# Mutating a helical minibinder against a bacterial transglutaminase-like protein

The starting design is a 71-residue minibinder that lays two helices across a bacterial transglutaminase-like domain-containing protein.

Target: MSDRISTQAPVLDGQNLEPTLAPSYFIDSDNAAVQTFAEGVVGNGGDDIDRGVQLYYAVRDSIRYDPYDINCTPEGFRASTCLERARGFCITKAALLAASARAVGIPSRVGYGDVRNHLATPRLIEFMGTDEFVFHGYTELSLEGRWVKATPAFNLSLCERFGVLPLEFDGREDSLFHPYDAAGRRHMEYVRQRGSYDEIPFDDIMAAFHKYYPRAMERGFRVQDADFESDAGQDSNSQEGQSLEQQ

Starting binder: NEELKEELEEAQREFRKAAKRYRKFLKRYFKNMSAGEFDPDLYKELIRYQKRFQKAGEKFVEALKKYLKNQ

The predicted pose of the binder on its target:
């Protein structure tokens, strides 16, 4: 009965993939809701590229990006909590994609970089004190023997309000940057790489959030009486900004 | 609770159906993108598929939340 023959995690280019397939505290791919979500998306068809692409779009667009209410506790950073809330941000949505991928047998991990000119409202920039986002999260999926990067953070309706194209993902090429629009008005820029991890490096992220966003952390990382998608699309260069930015 | 399970299963079936349609369209879309020219009509069609998929996914997630909350 032992399935020890071939029960070890697959290996990619000599690397042991077991840590990228196993559930972890934050990437809790063994959670029943996560498994139901992932199986509901991929069903019985398709190869791993098809499945990875379907999971990407499901996380991107079924889970709202909302940086106005970030639960900075270990429980608040779990993939299953992101799913339960149907809301998250770059770090937790990347973890949900990673957990969903592991639930259907796709090796995955999470990666981070610091970005300038992050997709943000003027209210968020004031709340955080900067337009830089430390530990901006993305997901790595092992598809056709290669690691490909995807950023499932910014849902379709949010991108429409910001006037940027959403990030598309074909399962073959990295998808990390919001497209540079034809007017040249917005582009994200990585300023530091922080590497890839089999688990959310929660303590490092909290240390960085306390260092770079002390005001936001003191306020429980919660912007009261405002809605991020409603604020989105309000350009600080717009003459309409007085009424919308003061919500 | 049996009604919530049935609602979840129906939402899952609709989500999977929307996912299959979207996946088929995405393969066509990415193939045309490799041809190198932006097609505004094809892009509008992409957005329609994405919105349908988004609605189905949101319904599925809400049904899943209700079911799990009331176990």
């Amino acid at each position: 009965m032992s399935d020890r023959i071939s029960t070890q995690a697959p290996v990619l280019d000599g690397q042991n993939l077991e840590p990228t397939l196993a559930p972890s505290y934050f990437i809790d791919s063994d959670n029943a809701a996560v498994q139901t979500f992932a199986e509901g998306v991929v069903g019985n068809g398709g190869d791993d590229i098809d499945r990875g692409v379907q999971l990407y779009y499901a996380v991107r667009d079924s889970i709202r990006y909302d940086p106005y209410d970030i639960n900075c506790t270990p429980e608040g950073f779990r993939a299953s909590t992101c799913l339960e809330r149907a809301r998250g941000f770059c770090i937790t949505k990347a973890a949900l994609l990673a957990a969903s991928a592991r639930a259907v047998g796709i090796p995955s991990r999470v990666g981070y970089g610091d970005v300038r000119n992050h997709l943000a409202t003027p209210r968020l920039i004031e709340f955080m004190g900067t337009d830089e986002f430390v530990f901006h999260g993305y997901t790595e999926l092992s598809l056709e023997g290669r690691w490909v990067k995807a950023t499932p953070a910014f849902n379709l309706s949010l991108c429409e309000r910001f006037g940027v194209l959403p990030l598309e993902f074909d399962g073959r090429e990295d998808s990390l940057f919001h497209p540079y629009d034809a007017a040249g008005r917005r582009h994200m820029e990585y300023v530091r790489q922080r590497g890839s991890y089999d688990e959310i490096p929660f303590d490092d992220i909290m240390a960085a959030f306390h260092k770079y966003y002390p005001r936001a952390m003191e306020r429980g990382f919660r912007v009261q009486d405002a809605d991020f998608e409603s604020d989105a699309g309000q350009d600080s260069n717009s003459q309409e900004g007085q009424s919308l930015e003061q919500q | 609770n049996e009604e919530l399970k049935e609602e979840l299963e129906e939402a899952q079936r609709e989500f999977r159906k929307a996912a299959k349609r979207y996946r088929k369209f995405l393969k066509r879309y990415f193939k045309n993108m490799s041809a190198g020219e932006f097609d505004p009509d094809l892009y509008k069609e992409l957005i329609r598929y994405q919105k349908r998929f988004q609605k189905a996914g949101e319904k599925f997630v809400e049904a899943l939340k209700k079911y799990l909350k009331n176990q």

On binder helix 1, Phe15 rests on target Val41 and Ala58, while Tyr22 and Leu26 meet target Tyr57. On helix 2, Phe53 also reaches that tyrosine, and Phe60, Val61 and Leu64 gather around target Phe37. All structures and outcomes here are computed, and none has been confirmed by experiment.

## F15L, L26F and Q50E

Besides shrinking Phe15 and enlarging Leu26, this mutant replaces binder Gln50, which touches target Leu156 and hydrogen-bonds to Glu168. After these mutations, predicted affinity is far higher, and the mutant becomes the baseline for comparison.

Leu15 keeps target Val41, Phe26 spreads across target Val53, Tyr57, Phe169 and Asp170, and Glu50 forms a salt bridge with target Arg60, despite nearby Asp61 and Glu168. Broader packing and charge pairing may both help, but their effects cannot be separated here.

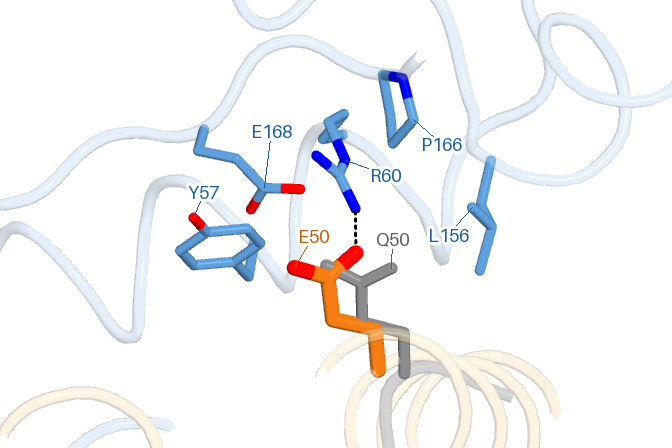
Q50E is shown with the old side chain gray, the new one orange, and target residues, including Arg60 and Glu168, blue. Dashes in these pictures mark polar contacts in a single prediction; the text follows the consensus of the predictions, so the two can differ.

## M33W and L64F

Binder Met33 has no stable partner, while Leu64 lies against target Thr36 and Phe37. The mutations greatly weaken predicted binding and are discarded. The mutant cannot be placed reliably on the target, so no contacts explain the loss.

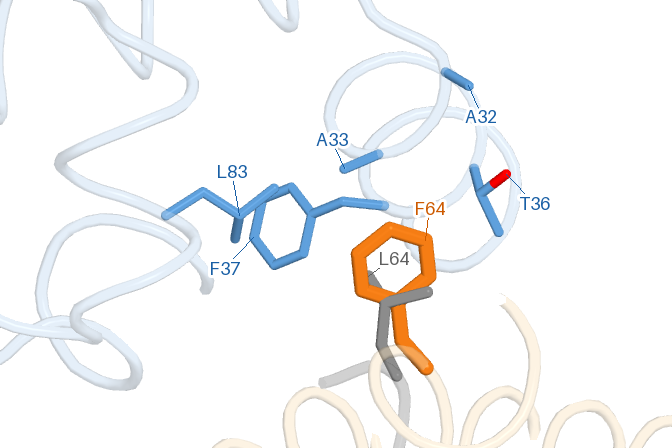
L64F is shown near target Ala33, Thr36 and Phe37.

## S34R and G57N

Binder Ser34 makes no lasting contact, and Gly57 grazes target Ser62. This mutant is predicted to underperform the baseline, which stands.

Arg34 pairs with target Asp170 but approaches the like-charged Arg172. Asn57 meets target Ala58, which binder Phe53 loses. Repulsion or crowding could be responsible.

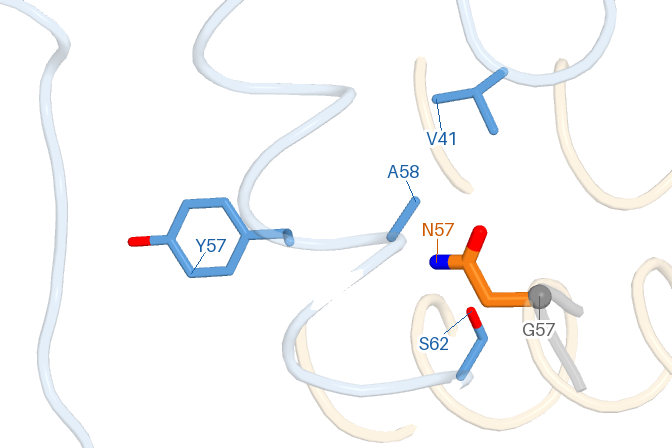
G57N is shown with target Tyr57, Ala58 and Ser62.

## V61I

Binder Val61 sits against target Phe37 and Leu83. When V61I enters the baseline, modelled binding is sharply weakened, so valine stays.

Ile61 keeps both partners and adds target Ser62, while binder Lys65 loses its packing against target Glu84. The extra methyl group may nudge the helix in this setting, though the contacts hardly explain so large a loss.

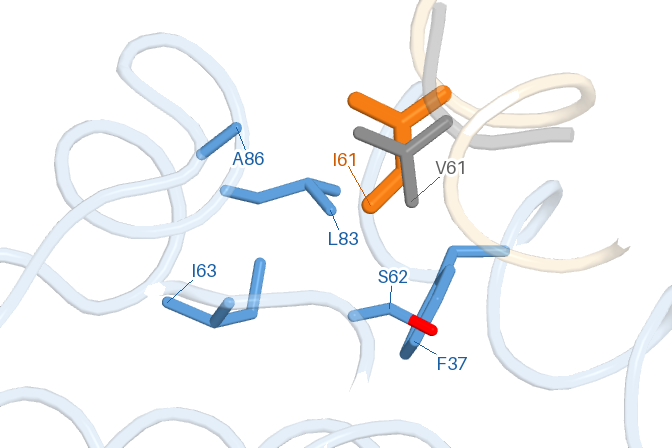
V61I is shown among target Phe37, Ser62 and Leu83.

## Q12T and R16E

Binder Gln12 touches target Gly40, while Arg16 hydrogen-bonds to the target backbone at Glu39 and Gly40 and touches Gly43. The mutant is predicted to grip far less tightly and is set aside.

Thr12 scarcely reaches target Gly40, and Glu16 retains only Gly43. Glutamate cannot donate arginine's hydrogen bonds and brings negative charge toward target Glu39, but the shorter side chain at position 12 may matter too.

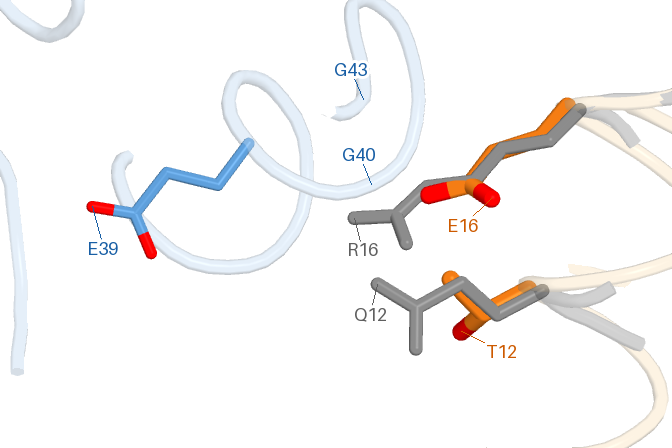
Q12T and R16E are shown beside target Glu39, Gly40 and Gly43.

## Y22F

Binder Tyr22 both packs against and hydrogen-bonds to target Tyr57. Without its hydroxyl, computed binding is better, and Y22F joins the baseline.

Phe22 preserves the ring contact, although binder Arg23 loses its salt bridge to target Asp50. Perhaps the hydroxyl's hydrogen bond does not repay the cost of removing it from water.

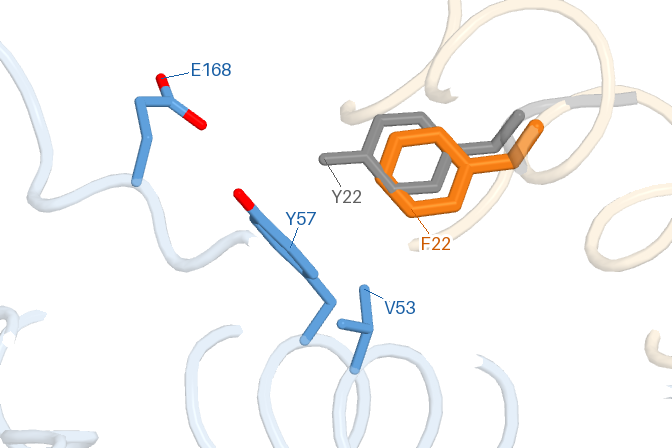
Y22F is shown with target Val53, Tyr57 and Glu168.

## K20Q

Binder Lys20 has no regular contact with the target. After K20Q, predicted affinity is about the same, and lysine is retained. Gln20 also finds no partner, which probably explains the indifference.

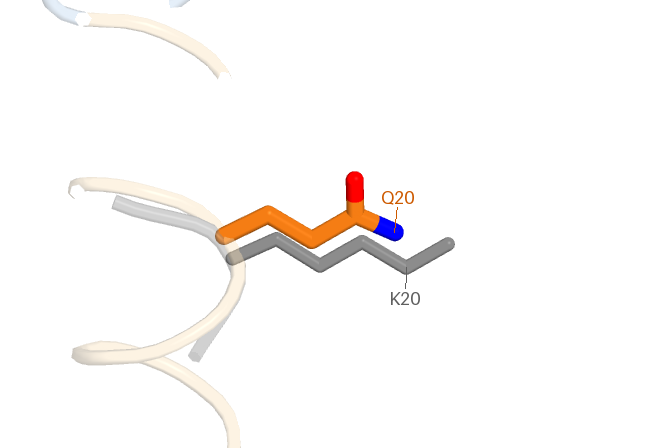
K20Q is shown with no target residue close enough to draw.

## Q54R and L64F

Binder Gln54 rests on target Asp61, and Leu64 on target Thr36 and Phe37. This pair severely weakens modelled binding and is dropped.

No dependable pose emerges. Arginine might seem a natural partner for aspartate, but nothing here shows such a bridge forming, or which mutation does the harm.

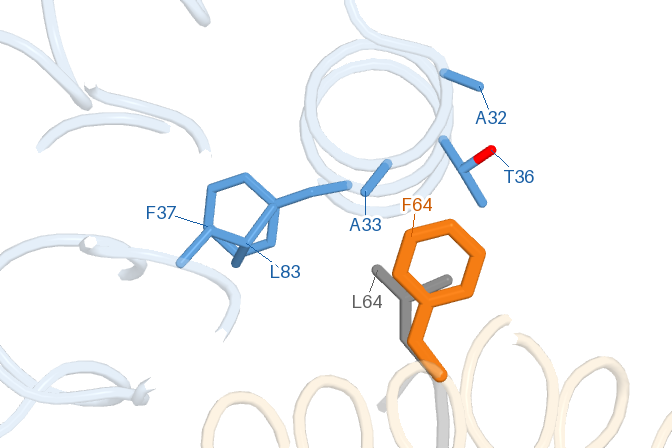
L64F is shown near target Thr36 and Phe37, with the mutant laid onto the baseline's pose.

## G57Q and F60H

Binder Gly57 lies just within reach of target Ser62, and Phe60 covers target Thr36, Phe37 and Gly40. The mutant falls far short of the baseline in predicted binding and is not kept.

The pose shifts. Gln57 reaches target Phe37 and Leu83, His60 holds only target Thr36, and binder Leu15 and Phe22 lose target Val41 and Tyr57, respectively. Added bulk at 57 and a more polar ring at 60 plausibly unseat the helices.

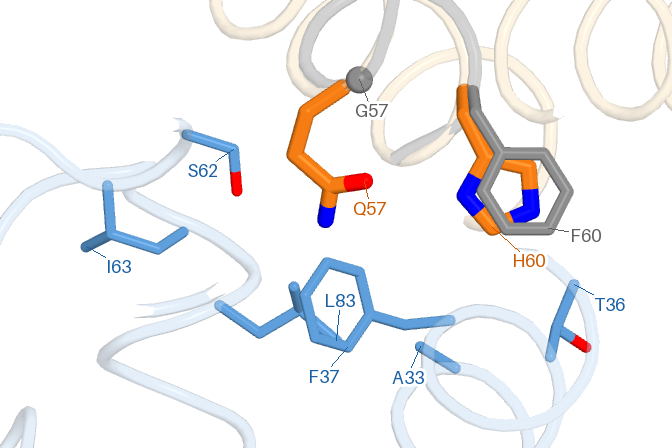
G57Q and F60H are shown near target Thr36, Phe37 and Leu83, with the old binder laid onto the new pose.

## R16G, V61I and L64F

Binder Arg16 now touches target Gly43, Val61 meets target Phe37, Ile63 and Leu83, and Leu64 meets target Thr36 and Phe37. When all three mutations are introduced, predicted binding is essentially unchanged, and the baseline stands.

Gly16 only brushes the target. Ile61 contacts target Ser62, Leu83 and Ala86, Phe64 contacts target Ala33 and Thr36, and binder Leu15 picks up target Phe37. V61I is costly alone in an earlier baseline, so its effect appears to depend on the surrounding residues.

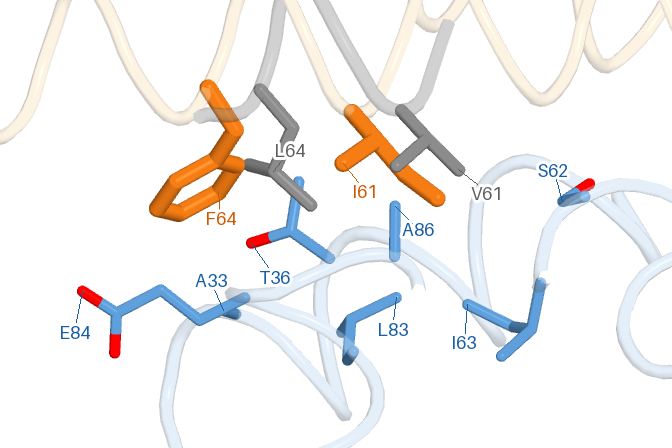
V61I and L64F are shown with target Ala33, Thr36, Ser62 and Leu83.

## I47V and E50N

Binder Ile47 touches target Leu156, while Glu50 lies against target Tyr57 and pairs with Arg60. This form is expected to grip about as tightly and is not adopted.

Val47 makes only glancing contact, and Asn50 takes up target Leu156. The salt bridge seems dispensable, perhaps because removing the charge also relieves repulsion from target Asp61 and Glu168.

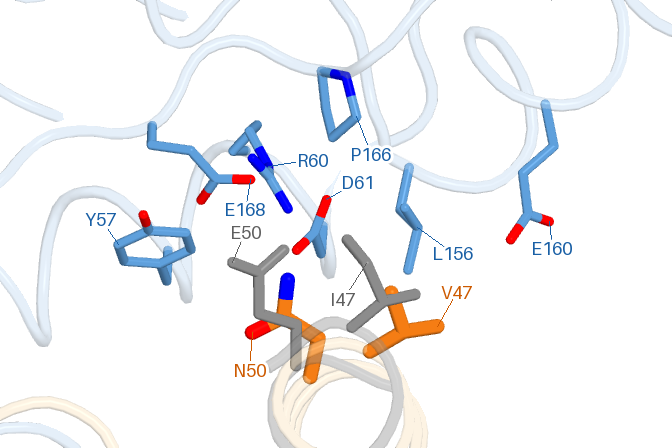
I47V and E50N are shown with target Arg60, Asp61, Leu156 and Glu168.

## K51M

Binder Lys51 leans on target Leu156 and forms a salt bridge with Glu160. The mutant is computed to be roughly equivalent to the baseline, so lysine remains. Met51 keeps the leucine contact alone, suggesting that the charge pair adds little.

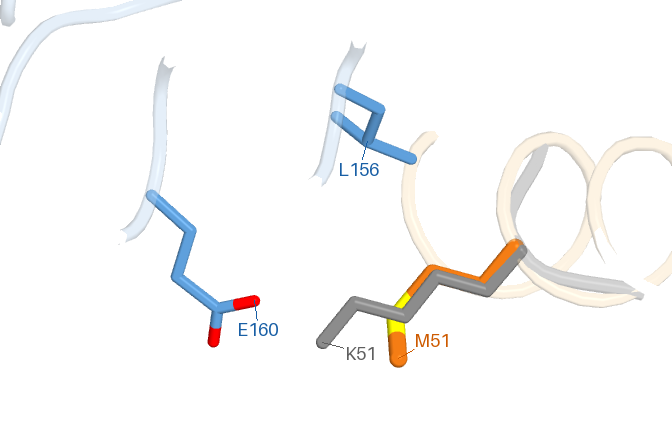
K51M is shown beside target Leu156 and Glu160.

## F30Y and Q54R

Binder Phe30 touches target Asp170, and binder Gln54 touches target Asp61. After both mutations, predicted affinity is far lower, and neither is kept.

The binding geometry is too uncertain to interpret. Both mutants containing Q54R behave this way, which casts suspicion on the arginine without isolating it.

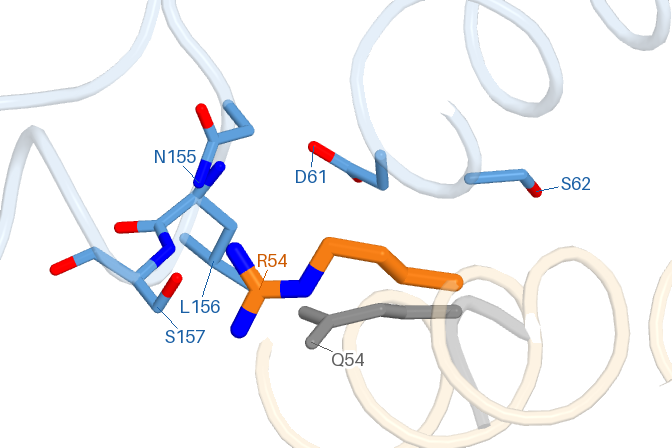
Q54R is shown near target Asp61 and Leu156, with the mutant laid onto the baseline's pose.

## F22Y, F60L and L64I

Binder Phe22 contacts target Tyr57, while Phe60 and Leu64 share target Thr36 and Phe37. These mutations greatly weaken predicted binding and are rejected.

Ile64 keeps its partners and adds target Ala33, but Tyr22 and Leu60 merely skim the target. Looser packing at both target aromatic rings is a likely cause.

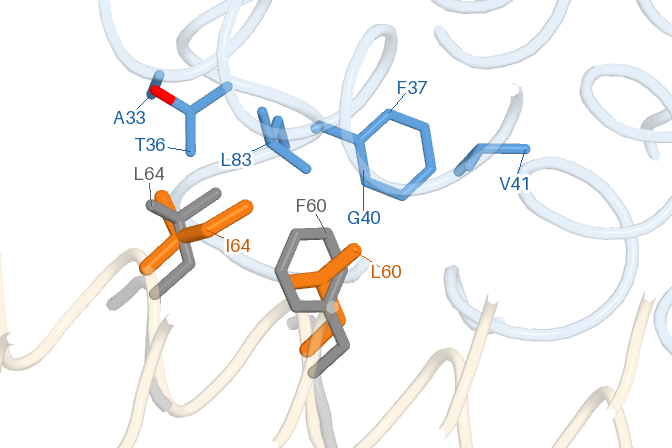
F60L and L64I are shown with target Ala33, Thr36, Phe37 and Gly40.

## Q12H and F30A

Binder Gln12 rests on target Gly40, and Phe30 on target Asp170. The mutant is predicted to outperform the baseline, and both mutations are carried forward.

His12 packs against target Thr36 and Gly40 and hydrogen-bonds to Glu39 and the Thr36 backbone. Ala30 makes no stable contact, binder Arg16 gains a salt bridge with target Glu39, and binder Val61 leaves target Phe37 and Leu83. The new polar network may explain the gain, though removing a ring beside an aspartate could also contribute.

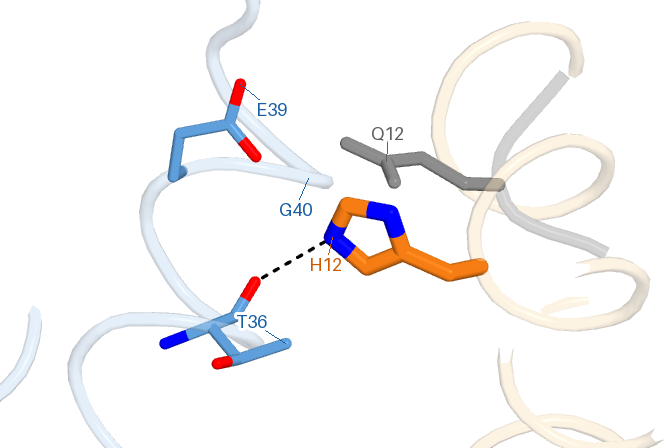
Q12H is shown with target Thr36, Glu39 and Gly40.

## Q12H, F15L, Y22F, L26F, F30A and Q50E together

The best design carries these six mutations. It has a confidently modelled interface and is predicted to bind far better than the start.

Final binder: NEELKEELEEAHRELRKAAKRFRKFFKRYAKNMSAGEFDPDLYKELIRYEKRFQKAGEKFVEALKKYLKNQ

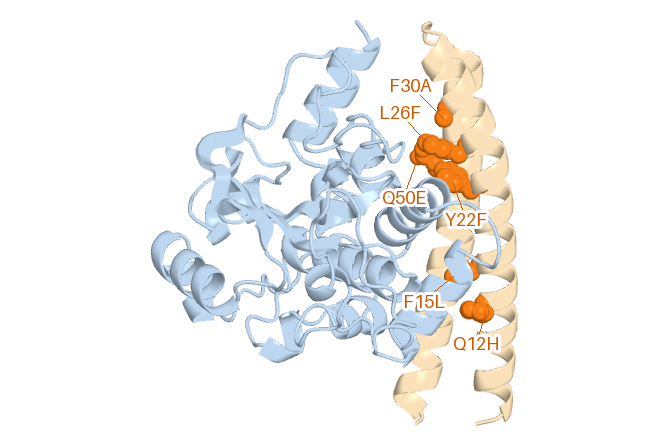
The final complex is shown with the target pale blue, the binder pale orange and the mutated side chains as orange spheres.

## What the predictions favor

The predictions favor nonpolar rings around target Tyr57, supplied by binder Phe22, Phe26 and Phe53. Of these, only the preference for phenylalanine over tyrosine at 22 is tested alone. Nearby, the best design places Leu15 on target Val41 and Phe60 on target Phe37, and both mutants that replace Phe60 fare much worse. Around target Thr36 and Glu39, the favored combination offers hydrogen-bond donors, His12 and Arg16, accompanied by a small residue at distant position 30.

Binder positions 20, 50 and 51 tolerate the neutral replacements tried. The predictions argue against enlarging Gly57, placing arginine at 54, or combining Thr12 with Glu16, although each is tested only in multiple mutants. Val61 and Leu64 are the safer choices at their positions, since larger side chains there are tolerated in only one combination.